# Fitting a helical minibinder to a bacterial AAA+ ATPase domain

The surface covered by this 65-residue minibinder took in the target's N-terminal segment, one face of a nearby helix with the loop after it, and a strand near the C-terminus. It offered tyrosines and small hydrophobic side chains, bordered by charges. The target was an AAA+ ATPase domain-containing protein from Bacteroidota, possibly just one domain of it.

Target sequence: MAKTRDLHYSALVVGRKGVGKSTYLASVAKKYPKASKVLIIDVNGSPAYNCFQQIQVNDIRSLKSGVVKLIGTPDRDTLKKIAQDFRNGLIIFEDCTKYIDGNPKPEIKTFLVDHRMYGCDLIFTFHSLKRVPPFFWEMTAYVTLFKTLENFDTGANRNRIPNFENMLKAYNKVNSHPDQRHKITVETMI

Starting binder: DEERERERRERKRQFRELLKLLRGLSPERARRIFRRALERLADEIDDDERDEAIVDFFIEMRRAR

This is the structural model for those sequences.
């Protein structure tokens, strides 16, 4: 299944609060081509995104360029409008466990799984690896790992995390690193 | 030190040239070539250089599509 699709333009960013995920993602958004667009789902109103324009959900269909944000936890109708209207850009789903679970509604799931066909790159953030639903592992190609407070080397993680040995090496290196904001990116679709 | 910084700048320049060449390829072929390039450099680049390279690859492939 996953091998018949190119999922390398979909990524996870995992780390506890305060380790620099939003600062990192703001820098990624700023690097994105200016002729294209970035939508940030800024659940918590992060200061890292203060420089970006806030929009309303109904503005998505007219968005052509630049970096914009929706503040707050999106409800079901908001996610539906994102899936219907957002094309040809990057979308960053901050803290996505609050609004995208392991069994999303079909329209939303189709958008996420088939994002290449909609011209979209996707980034999802999580506070821990154990909170990442299985279908995200099937559709993502890279994980950027910041410090977490979880026990990584478990039987459950060995079974569900692709490229587990390199993920474990990255986990150990990040958690022993003197810089609390250190990060390591691992390719998980090999 | 200044020699390591010069080496980092030269690698970054060479890497940007590689990304321009990859723009004309299918995403799958571009990714395979990019992965091999990172593997060859694995002992020379640090974690931050690796992350930056991967992000720049995603961004450059966006321009190709």
């Amino acid at each position: 299944m996953a091998k018949t699709r190119d999922l390398h333009y979909s990524a996870l960013v995992v780390g506890r609060k305060g380790v620099g995920k939003s600062t990192y993602l703001a820098s990624v958004a700023k690097k994105y081509p200016k002729a294209s667009k970035v939508l940030i789902i800024d659940v918590n109103g992060s200061p890292a995104y203060n420089c970006f324009q806030q929009i309303q959900v109904n503005d998505i269909r007219s968005l052509k360029s630049g970096v914009v944000k929706l503040i707050g936890t999106p409800d079901r109708d908001t996610l539906k409008k994102i899936a219907q209207d957002f094309r040809n850009g990057l979308i960053i789903f901050e803290d996505c466990t609050k609004y995208i679970d392991g069994n999303p509604k079909p329209e939303i799931k189709t958008f996420l799984v088939d994002h290449r066909m909609y011209g979209c790159d996707l980034i999802f953030t999580f506070h821990s690896l154990k909170r990442v639903p299985p279908f995200f592992w099937e559709m993502t190609a890279y994980v950027t790992l910041f410090k977490t407070l979880e026990n990584f080397d478990t039987g459950a993680n060995r079974n569900r995390i692709p490229n587990f040995e390199n993920m474990l090496k990255a986990y150990n290196k990040v958690n022993s690193h003197p810089d609390q904001r250190h990060k390591i990116t691992v390719e998980t679709m090999i | 030190d200044e020699e390591r910084e010069r080496e980092r700048r030269e690698r970054k320049r060479q890497f940007r040239e590689l990304l321009k060449l990859l723009r004309g390829l299918s995403p799958e072929r571009a990714r395979r070539i990019f992965r091999r390039a990172l593997e060859r450099l694995a002992d020379e680049i640090d974690d931050d250089e690796r992350d930056e390279a991967i992000v720049d690859f995603f961004i450059e492939m966006r321009r190709a599509r």

The binder had three helices, with helix 3 supplying most of the contacts. Each candidate was made from the best design so far, the parent, and compared with it. All structures and binding outcomes here were computed, and none was measured.

## Along helix 3

Of the parent and the R35L/D51E/M61R/R62H candidate, the parent was the better predicted binder by far. The candidate had no reliable docked structure. R35L removed a salt bridge to the target's Glu187, and D51E lengthened a side chain hydrogen-bonded to target Tyr24 and Thr185. R62H shortened one that reached the backbone of target Gly119, while Met61 had only grazed the target. No single mutation could be blamed.

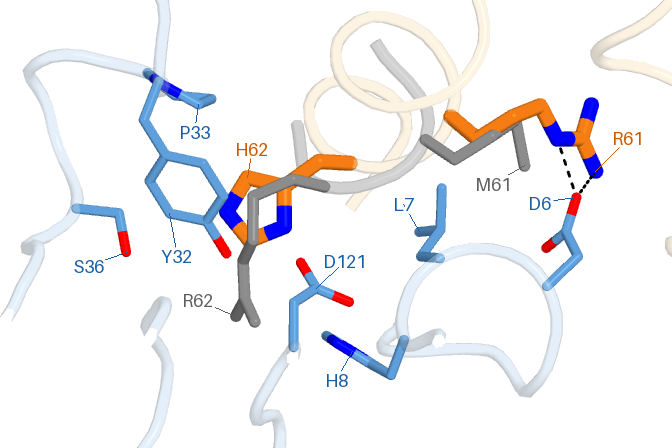
R62H and M61R near target His8, Tyr32, Pro33 and Asp121, with old side chains gray, new ones orange and target residues blue. Dashes in these pictures mark polar contacts in a single prediction; the discussion ignores those that don't recur across predictions.

Taking on D48E/R50V/I54Y/I59F brought a large predicted loss of binding, with no dependable placement on the target. Binder Ile54 had rested on target Tyr142 and Thr185, and Ile59 on target Lys31, Tyr32 and Pro33, so aromatic rings may have crowded those spots. Valine also could not reproduce Arg50's side-chain hydrogen bond to the target's Thr185 backbone.

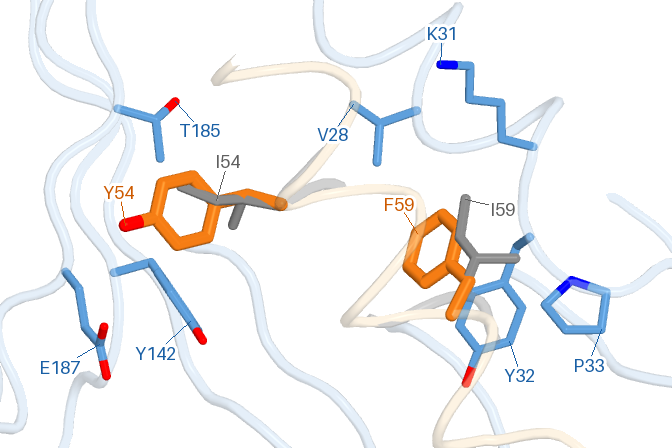
I59F and I54Y beside target Lys31, Tyr32, Pro33, Tyr142 and Thr185.

R35L/F57N made predicted binding much weaker, leaving the docking uncertain. The binder's Phe57 had only brushed target His8, so losing Arg35's salt bridge to target Glu187 was the more visible cost. Asparagine, a poor helix former, might also have unsettled helix 3.

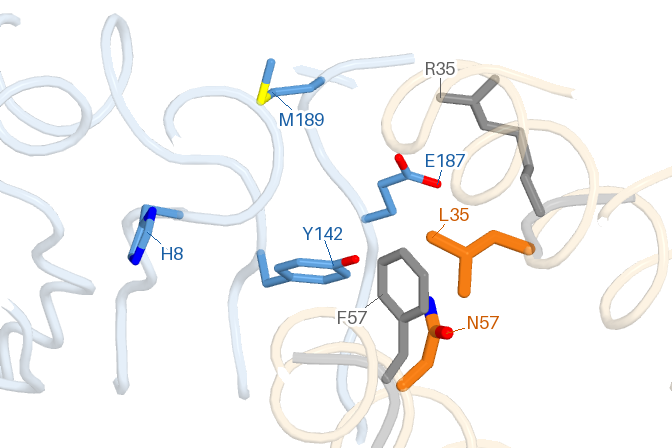
F57N and R35L with target His8, Tyr142, Glu187 and Met189.

I54M/F57I/F58A/R62Q was likely a major setback, as no convincing complex was predicted. Binder Phe58 had lain against target His8 and Tyr9, and Arg62 against target Tyr32, Pro33 and Asn88. Alanine and glutamine offered less surface to cover them, one plausible cause among the four changes.

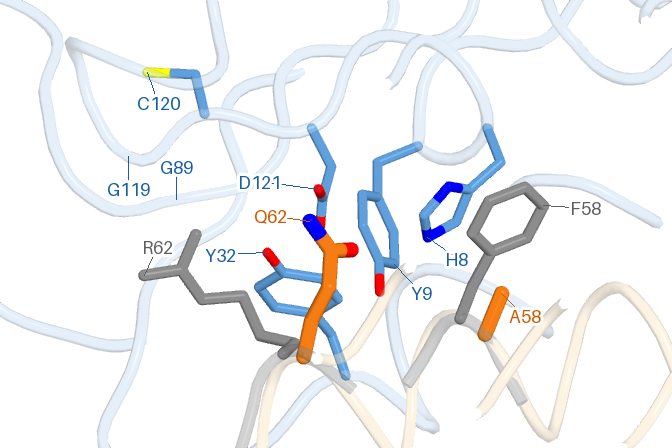
R62Q and F58A, overlaid on the parent's pose, near target His8, Tyr9, Tyr32 and Gly119.

## Helix 1 and the patch around target Pro33

For Q14A/R23A, the computed verdict was binding about level with the parent's. Neither helix 1 position touched the target consistently, before or after, which fitted the outcome. The parent was retained.

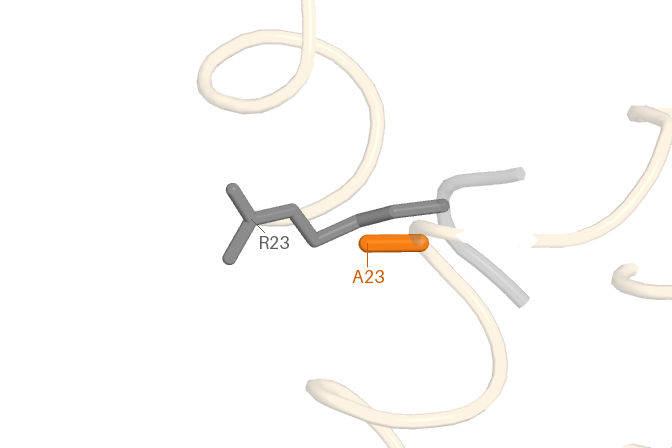
R23A on the binder, with no target residue near enough to draw.

Modelling P27V/V55M/F58N/I59T suggested far poorer binding and gave no trustworthy pose. Binder Pro27 had touched target Asp6, and Val55 had sat against target Tyr24 and Val28. Both were replaced, while Phe58 and Ile59 turned polar, probably a poor trade beside the target's aromatic rings.

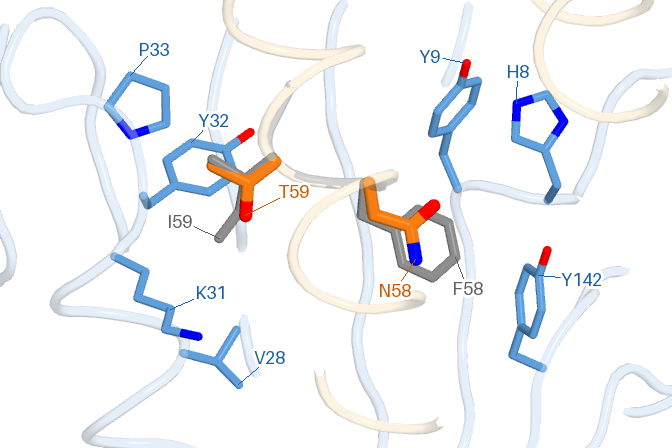
F58N and I59T, overlaid on the parent's pose, near target His8, Tyr9, Tyr32 and Pro33.

Between the parent and L19F/I59V, the better predicted binder was the candidate, which became the new parent. Val59, one carbon smaller than isoleucine and still hydrophobic, kept the packing on target Lys31, Tyr32 and Pro33. Position 19 in helix 1 made no lasting target contact either way, so the contacts did not explain the gain.

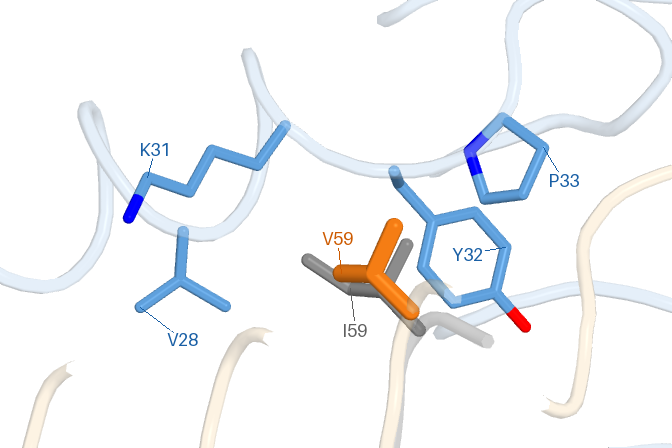
I59V beside target Val28, Lys31, Tyr32 and Pro33.

## The target's strand and the binder's helix 2

With R50E/D56N, the result was a steep predicted loss of binding and an unresolved docking position. Arg50 had hydrogen-bonded to the backbone of target Thr185, and glutamate put a negative charge near target Glu187 instead. D56N also removed the charge that paired with target Lys31. Either could have mattered.

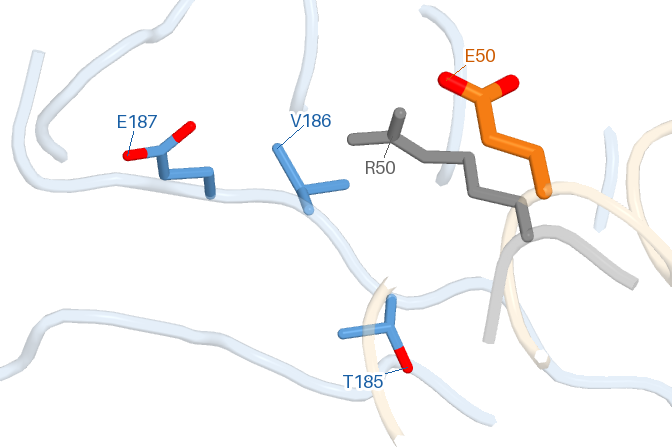
R50E next to target Thr185, Val186 and Glu187.

F34L/R36E made predicted binding stronger, and both helix 2 mutations were carried forward. Position 34 only skimmed target Tyr142 as either residue, and position 36 had no regular partner. Elsewhere, binder Asp51 gained packing on target Thr185 and Arg62 on target Gly89, while Arg31 lost its salt bridge to target Glu187 and Asp47 its packing on target Lys173. Any benefit seemed indirect, perhaps a resettling of the helices.

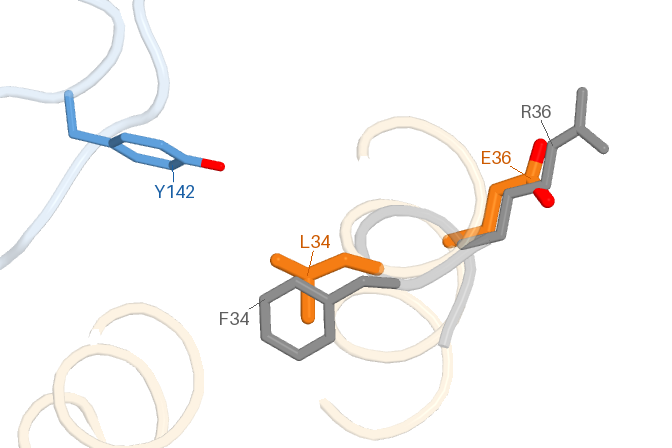
F34L and R36E with target Tyr142.

## Around the target's two ends

P27D/R63V was likely a severe setback, with the model unable to place the binder securely. Pro27, near the start of helix 2, had touched target Asp6 and Leu7, so aspartate risked charge repulsion. Valine also lacked the reach that let Arg63 lie against target Pro33.

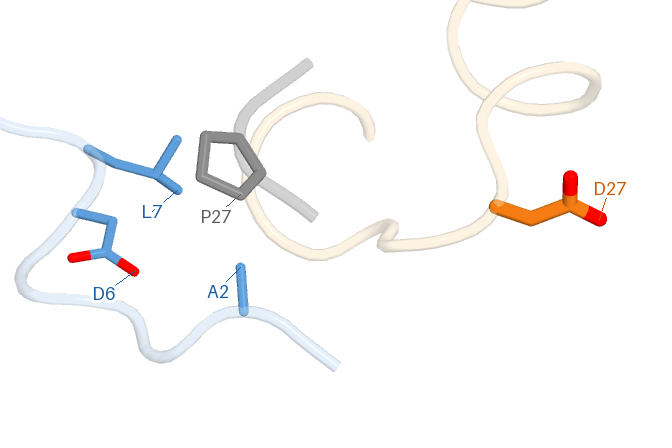
P27D, overlaid on the parent's pose, near target Ala2, Asp6 and Leu7.

For P27D/R65K, the prediction was binding much weaker than the parent's. The binder shifted, Asp27 made no stable contact, and Lys65 only grazed the target, as Arg65 had. Binder Arg31 and Arg35 gained hydrogen bonds to the target's Met189 backbone, but Arg62 lost its hold on target Gly89 and Gly119, and Glu52 its salt bridge to target Lys31. P27D, shared with the previous candidate, was a suspect, though never tested alone.

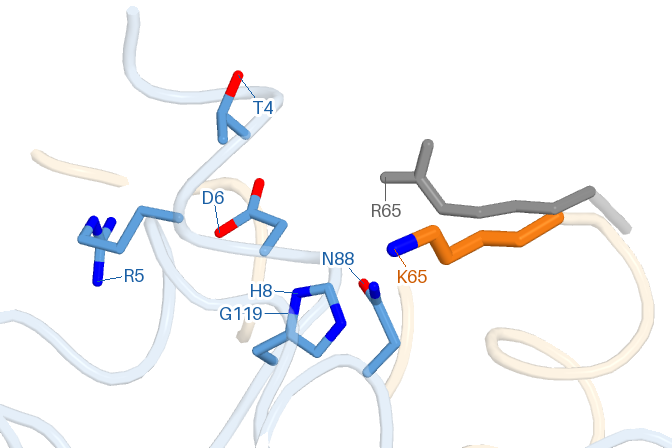
R65K near target Thr4, Asp6, His8, Asn88 and Gly119.

Evaluating R35P/D47S/F58Q/R63Q suggested far poorer binding, without a credible complex. Proline removed Arg35's salt bridge to target Glu187 and probably disrupted helix 2. Serine gave up Asp47's charge pairing with target Lys173, and glutamine replaced the Phe58 ring that had met target His8, Tyr9 and Tyr142.

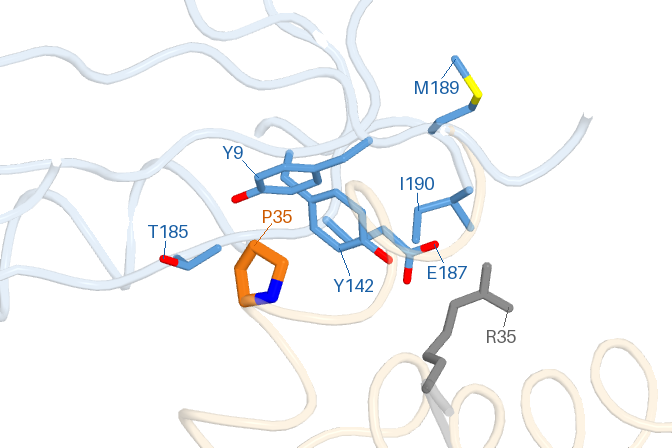
R35P, overlaid on the parent's pose, near target Tyr142, Glu187, Met189 and Ile190.

Of the parent and A30S/R50H, the parent was predicted to bind much better. The candidate's docking remained uncertain. Binder Ala30 had only brushed target Leu7, making Arg50 the likelier cause. Histidine, like the valine and glutamate tried there, may have been too short to reach the target's Thr185 backbone.

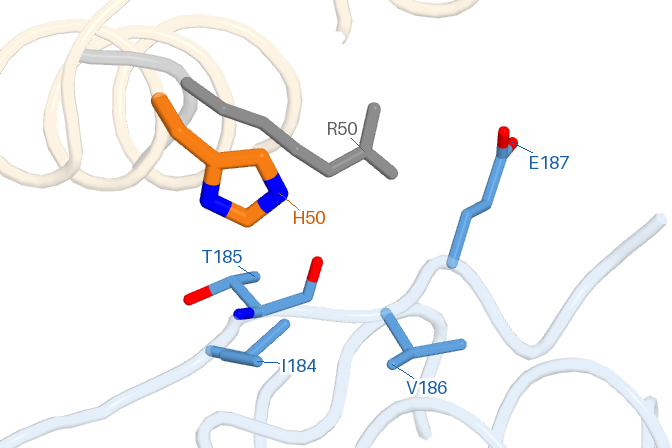
R50H, overlaid on the parent's pose, beside target Ile184, Thr185, Val186 and Glu187.

Adding E7K/E17R/R23A/R40A gave a predicted improvement in binding, and this candidate became the parent. Binder positions 7, 17 and 40 stayed out of regular contact with the target. Arg23 had merely grazed target Thr4, whereas Ala23 formed a backbone-to-backbone hydrogen bond with it. Binder Arg62 traded a hydrogen bond to target His8 for one to Tyr32, and Val59 lost its packing on that tyrosine.

R23A had shown no benefit alongside Q14A in an earlier parent, so it could not take the credit alone. The other three mutations made the binder more positive overall, which may have contributed.

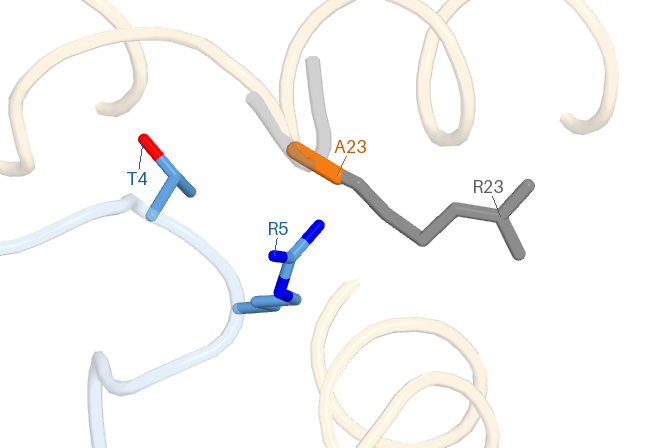
R23A beside target Thr4 and Arg5.

## The binder's loop and the acidic side of helix 3

L25I/R35Y/D48L/D56T made predicted binding far weaker, and no well-defined complex emerged. The candidate gave up the charges pairing binder Arg35 with target Glu187, Asp48 with target Lys183, and Asp56 with target Lys31. Branched isoleucine may also have altered the loop where Leu25's backbone bonded to target Thr4.

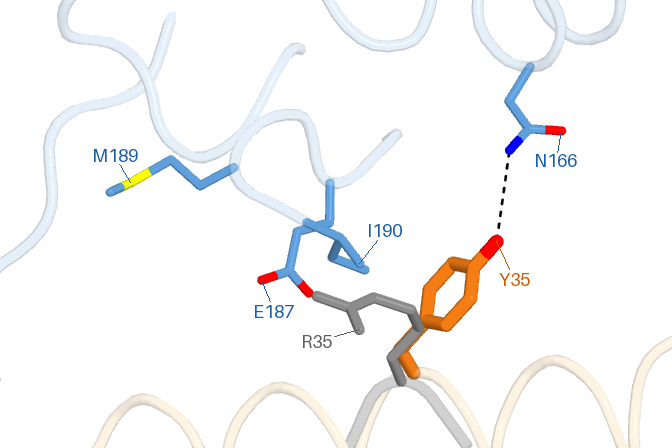
R35Y near target Asn166, Glu187, Met189 and Ile190.

S26H/P27E/R31H/D51V was likely a large setback, with no firm pose predicted. Binder Ser26 and Pro27 had met target Thr4 and Ala2, and Arg31 was again paired with target Glu187 in this parent. Valine could not supply Asp51's hydrogen bonds to target Tyr24 and Thr185, one of several possible costs.

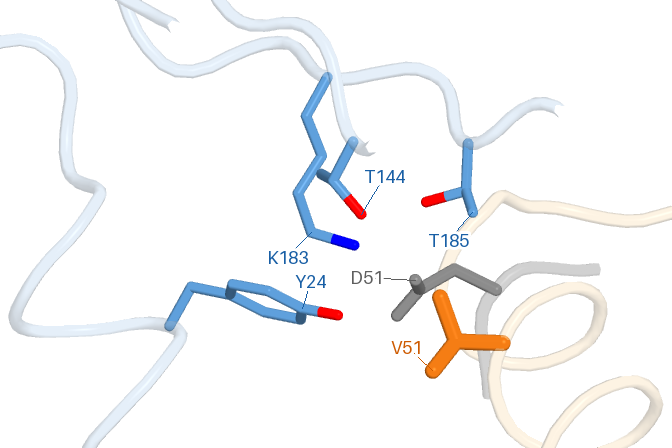
D51V among target Tyr24, Thr144, Lys183 and Thr185.

For D51Q/F58V, the computed call was binding sharply weakened relative to the parent. Gln51 kept the hydrogen bonds to target Tyr24 and Thr185 and added one to the latter's backbone. However, it lost packing on target Lys183 and Thr185, and binder Asp48 lost its salt bridge to that lysine. Val58 touched only target Tyr9, where phenylalanine had also covered Leu7, His8 and Tyr142. Preserved hydrogen bonds and some new packing elsewhere apparently could not compensate.

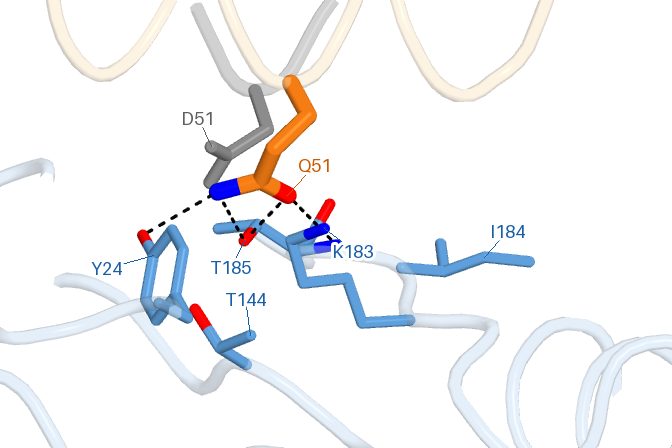
D51Q among target Tyr24, Lys183, Ile184 and Thr185.

Modelling A30I/D51L suggested much poorer binding, and the binder could not be positioned reliably. Isoleucine added bulk where Ala30 sat against target Thr4. Leucine, roughly aspartate's shape but nonpolar, could not hydrogen-bond to target Tyr24 or Thr185.

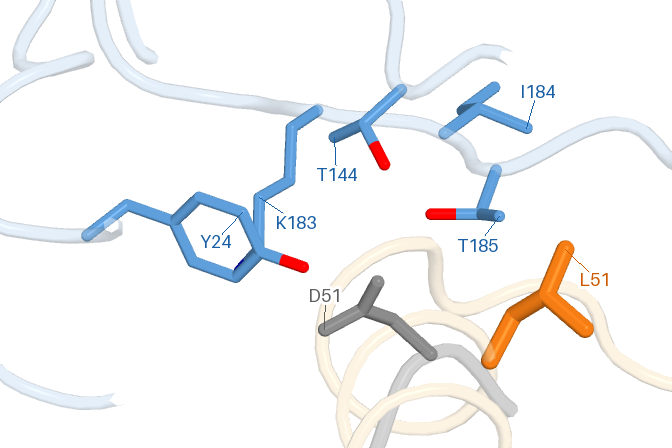
D51L, overlaid on the parent's pose, near target Tyr24, Thr144, Lys183 and Thr185.

## The interface as a whole

The best design carried E7K/E17R/L19F/R23A/F34L/R36E/R40A/I59V. It was predicted to bind far better than the start, with a confidently modelled interface.

Final binder: DEERERKRRERKRQFRRLFKLLAGLSPERARRILREALEALADEIDDDERDEAIVDFFVEMRRAR

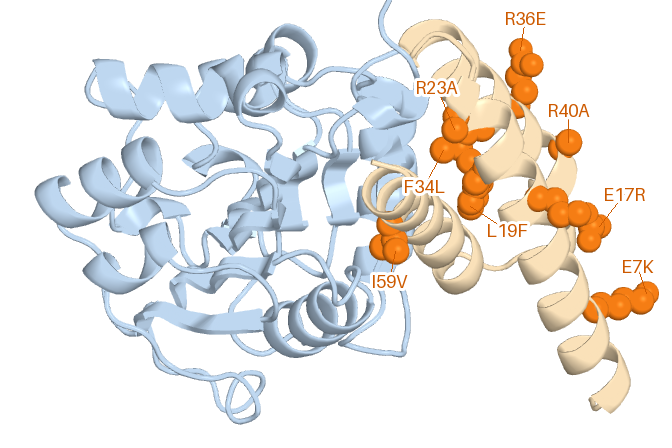
The final complex, with the target pale blue, the binder pale orange and side chains that differ from the start as orange spheres.

The predictions favored keeping the core of helix 3 and making changes around it, although mutations always came in groups, leaving individual roles inferred. That core had a large aromatic at binder position 58, against target Leu7, His8, Tyr9 and Tyr142. Compact hydrophobic residues suited positions 54, 55 and 59, facing target Tyr142, Val28 and Pro33 respectively. At position 51, aspartate met target Tyr24 and Thr185, and every candidate replacing it fared much worse, even with a polar substitute.

Around the core, the favored binder had arginines at 31 and 35 for target Glu187, at 50 for the target's Thr185 backbone, and at 62 for target Tyr32, Gly119 and Asp121. Acidic residues at 47, 48, 52 and 56 answered the target's Lys173, Lys183 and Lys31. The target's N-terminal segment was held by the binder's backbone around positions 22 to 26, along with Pro27, Ala30, Phe57, Met61 and Arg65.

The predictions argued against stripping those charge pairs, shrinking Phe58, placing aromatics at 54 and 59, or putting an acid at 27.